# Fitting a nanobody to a bacterial fasciclin domain

A phenylalanine sits on a strand of a fasciclin domain protein from Burkholderiales, offering an aromatic ring amid small side chains and aspartates. The binder that meets it here is a nanobody (VHH). All structures and binding effects described below come from computation, and none is an experimental observation.

Target sequence: MTRTPRLFLGALAVTAAAWLAGCATTPAPASIADTAARTPELSTLNRLIQEAGMADTLRAAGPYTVFAPSNEAFKAVPAKTMAELEGNKELLKSVLGYHVLQGKVASADVKDGQVATLQGAKVAVSHAGDFVTVDDALVQKADVPATNGVIHVVDRVLMPPKK

Starting nanobody: QVQLVETGGGLVQPGGSLRLSCTASGFIPDVRISNWVRQAPGKGLEWLSGIIYKDDKKSYADSVKGRFTISRDNAKNTLYLQMNSLQPDDTAVYFCARLRVPGPALLRGGSTYWGQGTQVTVSS

Co-folded model of the target and the binder:
């Protein structure tokens, strides 16, 4: 029967294509906002970005450098402070903006010094060997790529100085 | 409260090796990084190496990179520094420091636990 050759040929081609399409594709870099949304260790940060209404800002062209507190970093924040952040959108937006620098600063390009944030106040950036610090935070995972900048995962939430 | 005790210093010939230990008594809250620091005679403090508590990531000052190795044993609450190819300018008091940030910020931070130090002398 002539029908068997068509089935044989079609099955092999479809199977091979499906195998390659499903295999080992590295996810394309996404915006800072979308990278936070898809990264499990940044789920608390992502929720707060949405609550502050900052997702579109962090999706914009930038470039930006974001010091992204991990979920573990948020556990070190006192419960009263977390409640204040979650209950005050302006305060939350200010605190999140303190984690954002204009421009793309890779960990290898860090110079010791004060750098202005989107919030307006400065953060103290320094290094020791390959380690990078930002105020009282240590960079745990550097140079996470994003289409509109770079993310550095930090082990503490940065708090703007009080006036 | 918490005490850090360094051991393993001593006199060694140039090219020799030493292994320093630093054991903490008690629990140190919020340990993020453990460090080795030294002070040579008549000089200020020099950061040498640090190890991140949670992910074992290490870094070294250029002056000791390739010669010194930091490690730890969390079950023993002990930090180590293996020092190889020692030279006379490595002569110093060596301190461990448990703190929140590494490097030059060590010297300005108030939330640092320091040991009493152990003398290392490299001489013929």
């Amino acid at each position: 029967m002539t029908r068997t050759p068509r089935l044989f040929l079609g099955a092999l081609a479809v199977t091979a294509a499906a195998w390659l399409a499903g295999c080992a594709t590295t996810p394309a870099p996404a915006s800072i906002a979308d990278t936070a949304a898809r990264t499990p260790e940044l789920s608390t940060l992502n929720r707060l970005i949405q609550e502050a209404g900052m997702a579109d800002t962090l999706r914009a062209a930038g470039p930006y450098t974001v010091f992204a507190p991990s979920n573990e970093a948020f556990k070190a924040v006192p419960a009263k402070t977390m409640a204040e952040l979650e209950g005050n959108k302006e305060l939350l937006k200010s605190v999140l903006g303190y984690h954002v620098l204009q421009g793309k600063v890779a960990s290898a390009d860090v110079k010791d010094g004060q750098v202005a944030t989107l919030q307006g106040a400065k953060v103290a950036v320094s290094h020791a060997g390959d380690f990078v610090t930002v105020d009282d935070a240590l960079v745990q995972k550097a140079d996470v790529p994003a289409t509109n900048g770079v993310i550095h995962v930090v082990d503490r939430v940065l708090m703007p100085p009080k006036k | 409260q918490v005490q850090l005790v360094e051991t393993g210093g001593g006199l060694v010939q140039p090219g020799g090796s030493l292994r320093l230990s630093c054991t903490a008594s008690g629990f140190i809250p919020d340990v993020r990084i453990s460090n080795w620091v030294r002070q040579a005679p008549g000089k200020g403090l020099e950061w040498l190496s640090g190890i991140i508590y949670k992910d074992d990531k290490k870094s070294y000052a250029d002056s000791v990179k390739g010669r010194f190795t930091i490690s730890r044993d969390n079950a023993k609450n002990t930090l180590y520094l293996q020092m190889n190819s020692l030279q006379p300018d490595d002569t110093a008091v060596y301190f461990c420091a448990r703190l929140r940030v590494p490097g030059p910020a060590l010297l300005r931070g108030g939330s640092t636990y320091w040991g009493q130090g152990t003398q290392v002398t490299v001489s013929s």

Residues are numbered sequentially along each chain, without an antibody numbering scheme. Each round modifies the baseline, the best design so far, and is judged against it.

## Round 1: P102I/G103D

In the binder's CDR3, P102 rests against target A128, F131, T133 and L138, while G103 grazes A128. Predicted binding is essentially unchanged, and the baseline stays. I102 keeps those contacts except L138, and D103 only brushes target S126. Another nonpolar side chain can apparently stand in for the proline.

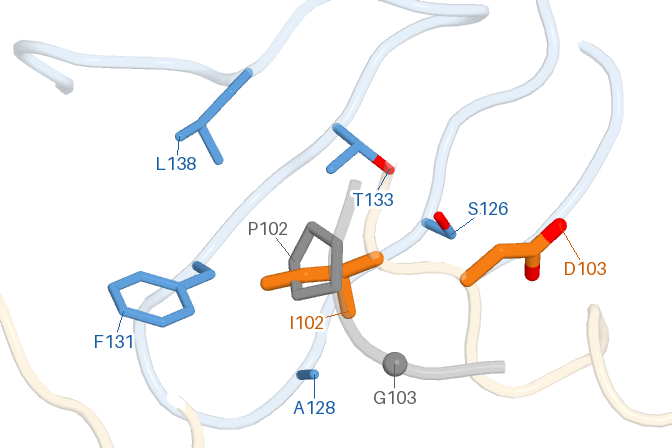
P102I/G103D near target S126, A128, F131, T133 and L138, with old side chains gray, new ones orange and target residues blue. Only one of the repeated predictions is pictured each time, with dashes for its possible hydrogen bonds; a bond that most other predictions lack is treated as absent in the text.

## Round 2: D55S/V101G

Binder D55, in CDR2, has no lasting target contact, whereas V101, in CDR3, lies against target T133 and D136. The pair is predicted to be tolerated, without a gain, and is not kept. Neither new residue holds a contact, which suggests that the valine's packing is dispensable.

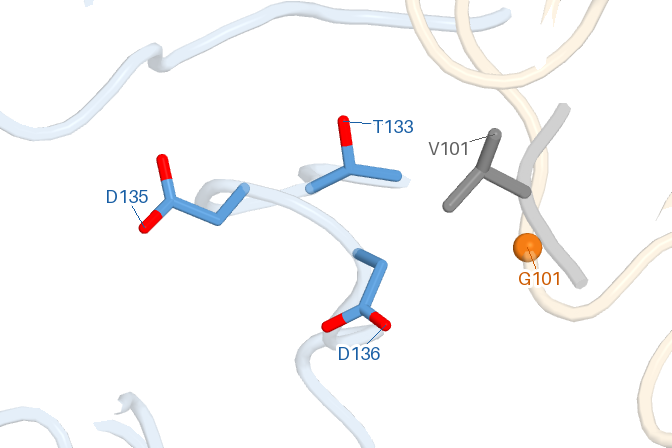
V101G beside target T133, D135 and D136.

## Round 3: G50A/P104G

G50 in CDR2 lightly touches target F131, and P104 in CDR3 skims target D112 and H127. The variant comes out about level in the prediction and is set aside. A50 meets the ring and G104 makes a backbone hydrogen bond to target S126, but binder P102 loses target L138. These small changes may offset one another.

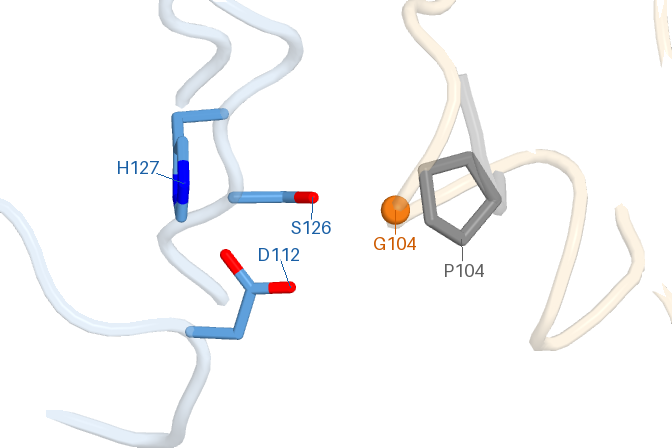
P104G with target D112, S126 and H127.

## Round 4: K58S/S59I

In CDR2, K58 grazes target F131, while S59 fits against D130 and F131 and hydrogen-bonds to the D130 backbone. Predicted binding is much weaker, and the pair is dropped. No reliable binding geometry emerges, so new contacts cannot be assigned. Losing the serine hydroxyl is a plausible cause, although K58S may contribute.

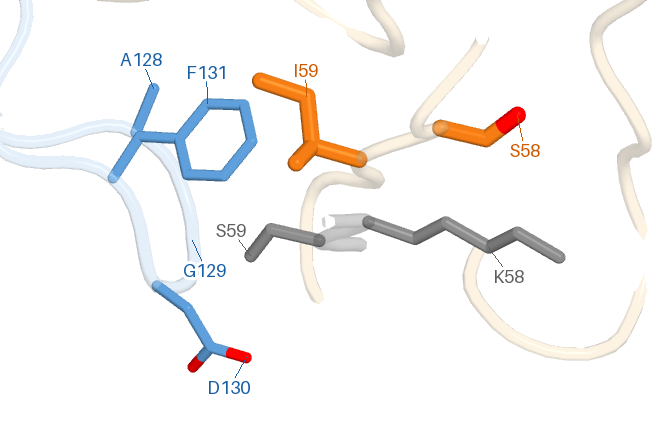
K58S/S59I with target A128, G129, D130 and F131.

## Round 5: I51K/S59R

The same serine, hydrogen-bonded to target D130, now becomes arginine, and lysine replaces CDR2's I51, which scarcely reaches target F131. This design falls far behind in the prediction and is discarded. Its placement on the target is again uncertain. Arginine may be too long for the serine's niche, or a charge at the normally inward-facing position 51 may disturb the nanobody itself.

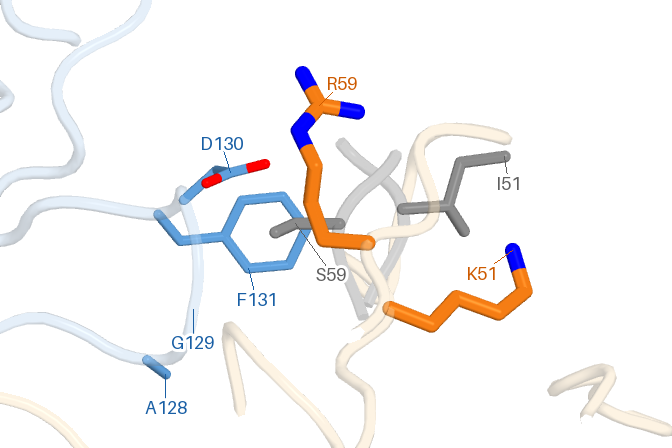
I51K/S59R with target A128, G129, D130 and F131.

## Round 6: D30W/R32E

In CDR1, D30 forms a salt bridge with target R156. Binder R32 pairs with target D155, hydrogen-bonds to the D136 backbone and lies against the like-charged R156. The substitutions leave predicted binding about the same, so the baseline stands.

The nanobody shifts, W30 finds no steady partner, E32 pairs with target R156, and binder I33 leaves target F131. Binder R100 takes over the former contacts of R32, which probably cushions the charge reversal.

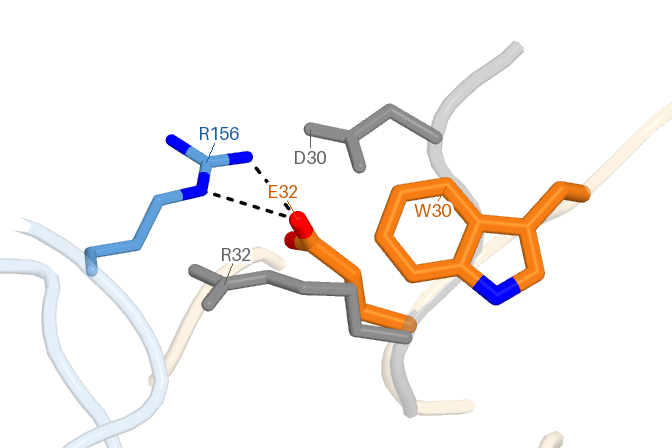
D30W/R32E near target R156, with the old binder superimposed on the new pose.

## Round 7: R32S/R100N

Both arginines are replaced: R32, paired with target D155, and CDR3's R100, paired with target D136. Predicted binding is reduced, and neither substitution is kept. S32 hydrogen-bonds to D155 and N100 leans on target R156, but the salt bridges are gone. Together with round 6, this suggests that the aspartates favor a positive partner from one loop or the other.

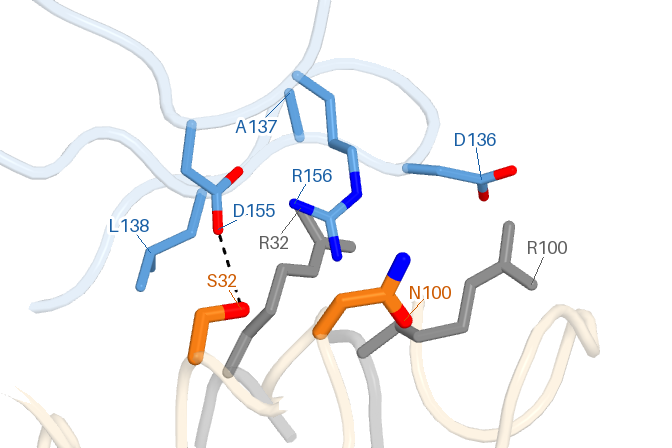
R32S/R100N with target D136, A137, L138, D155 and R156.

## Round 8: I33L/V101T

I33 in CDR1 contacts target F131, and V101 in CDR3 contacts target T133 and D136. Predicted binding is stronger, and this design becomes the baseline.

L33 still meets the ring, while T101 only brushes D136. Elsewhere, binder S59 adds a hydrogen bond to target D130, and binder P102 trades target L138 for D136. The benefit may come from this subtle reseating of neighbors, and it cannot be assigned to either substitution alone.

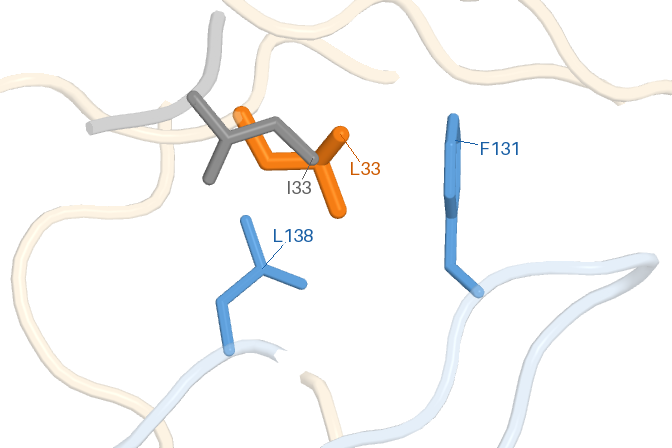
I33L beside target F131 and L138.

## Round 9: P102N/L106Q

In the new baseline's CDR3, P102 rests on target T133 and D136. Binder L106 covers target A128 and T133 and makes a backbone hydrogen bond to S126. The pair is predicted to destabilize the complex and is rejected.

N102 touches A128 and hydrogen-bonds to T133, and Q106 hydrogen-bonds to S126. However, the binder's framework residue W47 loses target F131, and its K57 and S59 give up hydrogen bonds. The amides, costly to remove from water, probably repay less than the nonpolar packing they replace.

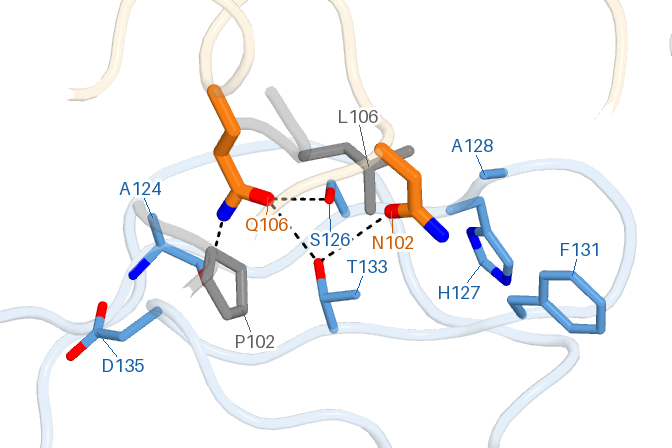
P102N/L106Q near target S126, A128, F131 and T133, with the old binder overlaid on the new pose.

## Round 10: I52V/P104A

I52 in CDR2 spans target F131 and L138, while binder P104 skims target A124 and S126. The variant comes out behind in the prediction, so the baseline holds. The shorter V52 reaches only F131, A104 remains marginal, and binder L106 loses target A128. Thinner hydrophobic coverage is the likely cost.

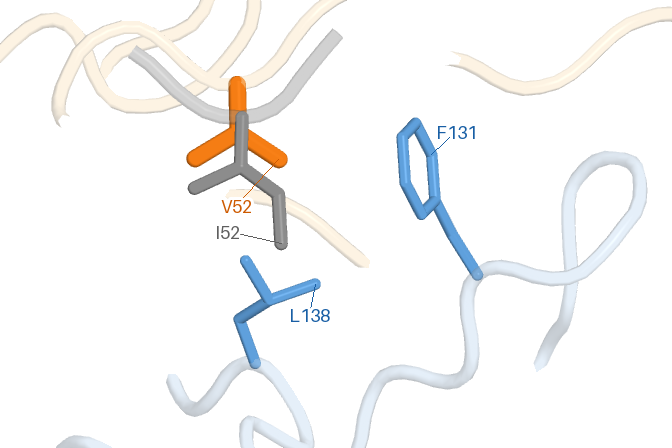
I52V beside target F131 and L138.

## Round 11: R32Q/P104F

Glutamine replaces binder R32, the partner of target D155 and the D136 backbone, and phenylalanine replaces the lightly engaged P104. Predicted binding is weaker, and both are discarded.

In a shifted pose, Q32 hydrogen-bonds to the same partners but cannot form a salt bridge, and F104 makes no lasting contact. Binder R100 approaches the like-charged target R156 without taking over D155. The missing charge may explain the result, though CDR3 packing also changes.

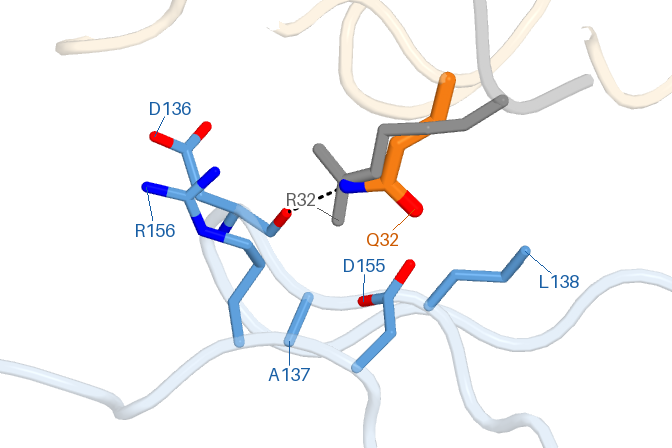
R32Q with target D136, A137, L138, D155 and R156.

## Round 12: V31T/K57R

V31 in CDR1 has no steady partner, and K57 in CDR2 hydrogen-bonds to the backbone of target Q140. These conservative substitutions are predicted to be damaging and are not retained.

T31 stays unengaged, while R57 keeps the bond and adds packing against Q140. Losses elsewhere may outweigh this: binder W47 and L106 part from target F131 and A128, respectively, and S59 loses its added hydrogen bond.

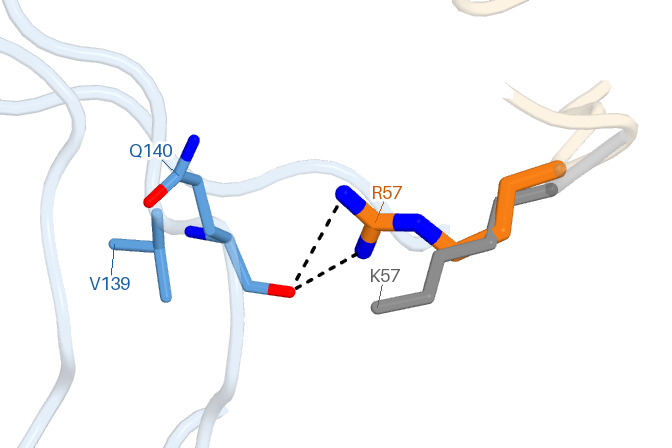
K57R beside target V139 and Q140.

## Round 13: L33F/P102T

Binder L33 lies against target F131, and binder P102 against target T133 and D136. With both replaced, predicted binding is reduced, leaving the baseline in place.

F33 reaches target L138 as well as F131, and T102 moves to target A128. The pose shifts, and W47, S59 and L106 lose the same contacts as in round 12. Either the larger ring or the loss of proline's rigidity could unseat them.

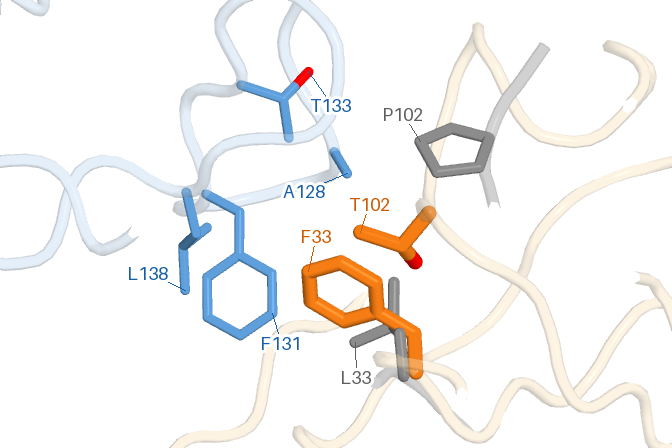
L33F/P102T near target A128, F131, T133 and L138, with the old binder aligned to the new pose.

## Round 14: P29S/Y53E

Neither P29 in CDR1 nor Y53 in CDR2 touches the target consistently. Predicted binding is improved, and both substitutions enter the baseline. S29 and E53 are equally unengaged, so contacts do not explain the gain. An effect on loop shape or overall charge is possible.

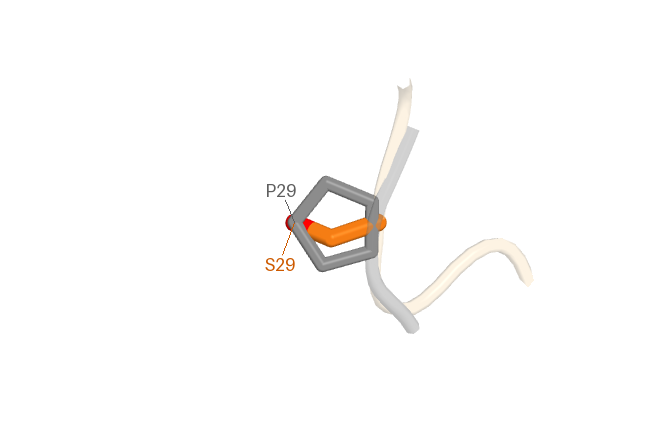
P29S, with no target residue near enough to be shown.

## Round 15: G50R/S59G

In CDR2, G50 grazes target F131, while S59 hydrogen-bonds to target D130 and nestles against the ring. The pair is predicted to destabilize the complex severely and is dropped.

The nanobody binds in a different orientation. R50 pairs with target D155 and bonds to the D136 backbone, close to R156, while G59 holds no contact. Arginine probably cannot fit where alanine was tolerated, and removing the serine may further loosen the original pose.

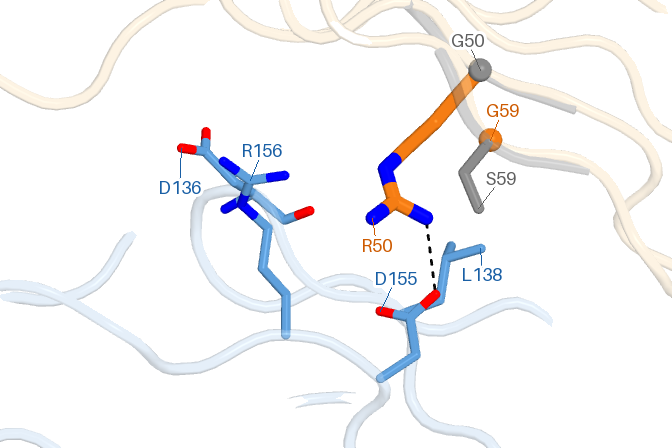
G50R/S59G with target D136, L138, D155 and R156, the old binder superimposed on the new pose.

## The resulting design: P29S/I33L/Y53E/V101T

The best design is that of round 14, which carries forward the substitutions of round 8. Its predicted binding is much stronger than the starting nanobody's, and its interface is modelled with confidence.

Final nanobody: QVQLVETGGGLVQPGGSLRLSCTASGFISDVRLSNWVRQAPGKGLEWLSGIIEKDDKKSYADSVKGRFTISRDNAKNTLYLQMNSLQPDDTAVYFCARLRTPGPALLRGGSTYWGQGTQVTVSS

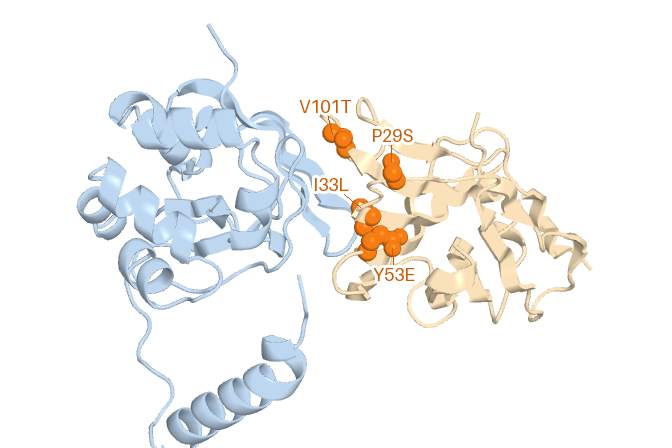
The whole final complex, with the target pale blue, the binder pale orange and the side chains of P29S/I33L/Y53E/V101T as orange spheres.

## What this target wants from a binder

The predictions favor a nonpolar collar around target F131, built from binder L33, W47 and I52, with I52 also reaching target L138. Beside it they favor a small hydrogen-bonding residue, S59, facing target D130. Every variant lacking this serine falls far behind in the prediction, although each carries a second substitution.

Target D136 and D155 appear to want an arginine, supplied by binder R32. Along the strands bearing target S126, A128 and T133, the predictions favor nonpolar side chains at binder positions 102 and 106. Binder K57 adds a hydrogen bond to the target Q140 backbone.

Because substitutions come in pairs, the cautions are inferences: avoid replacing S59, crowding position 50, shortening I52, making positions 102 and 106 polar, or leaving the aspartates without a positive partner. Larger residues at 33 and 57 gain local contacts, but the predictions favor designs that keep W47, S59 and L106 seated.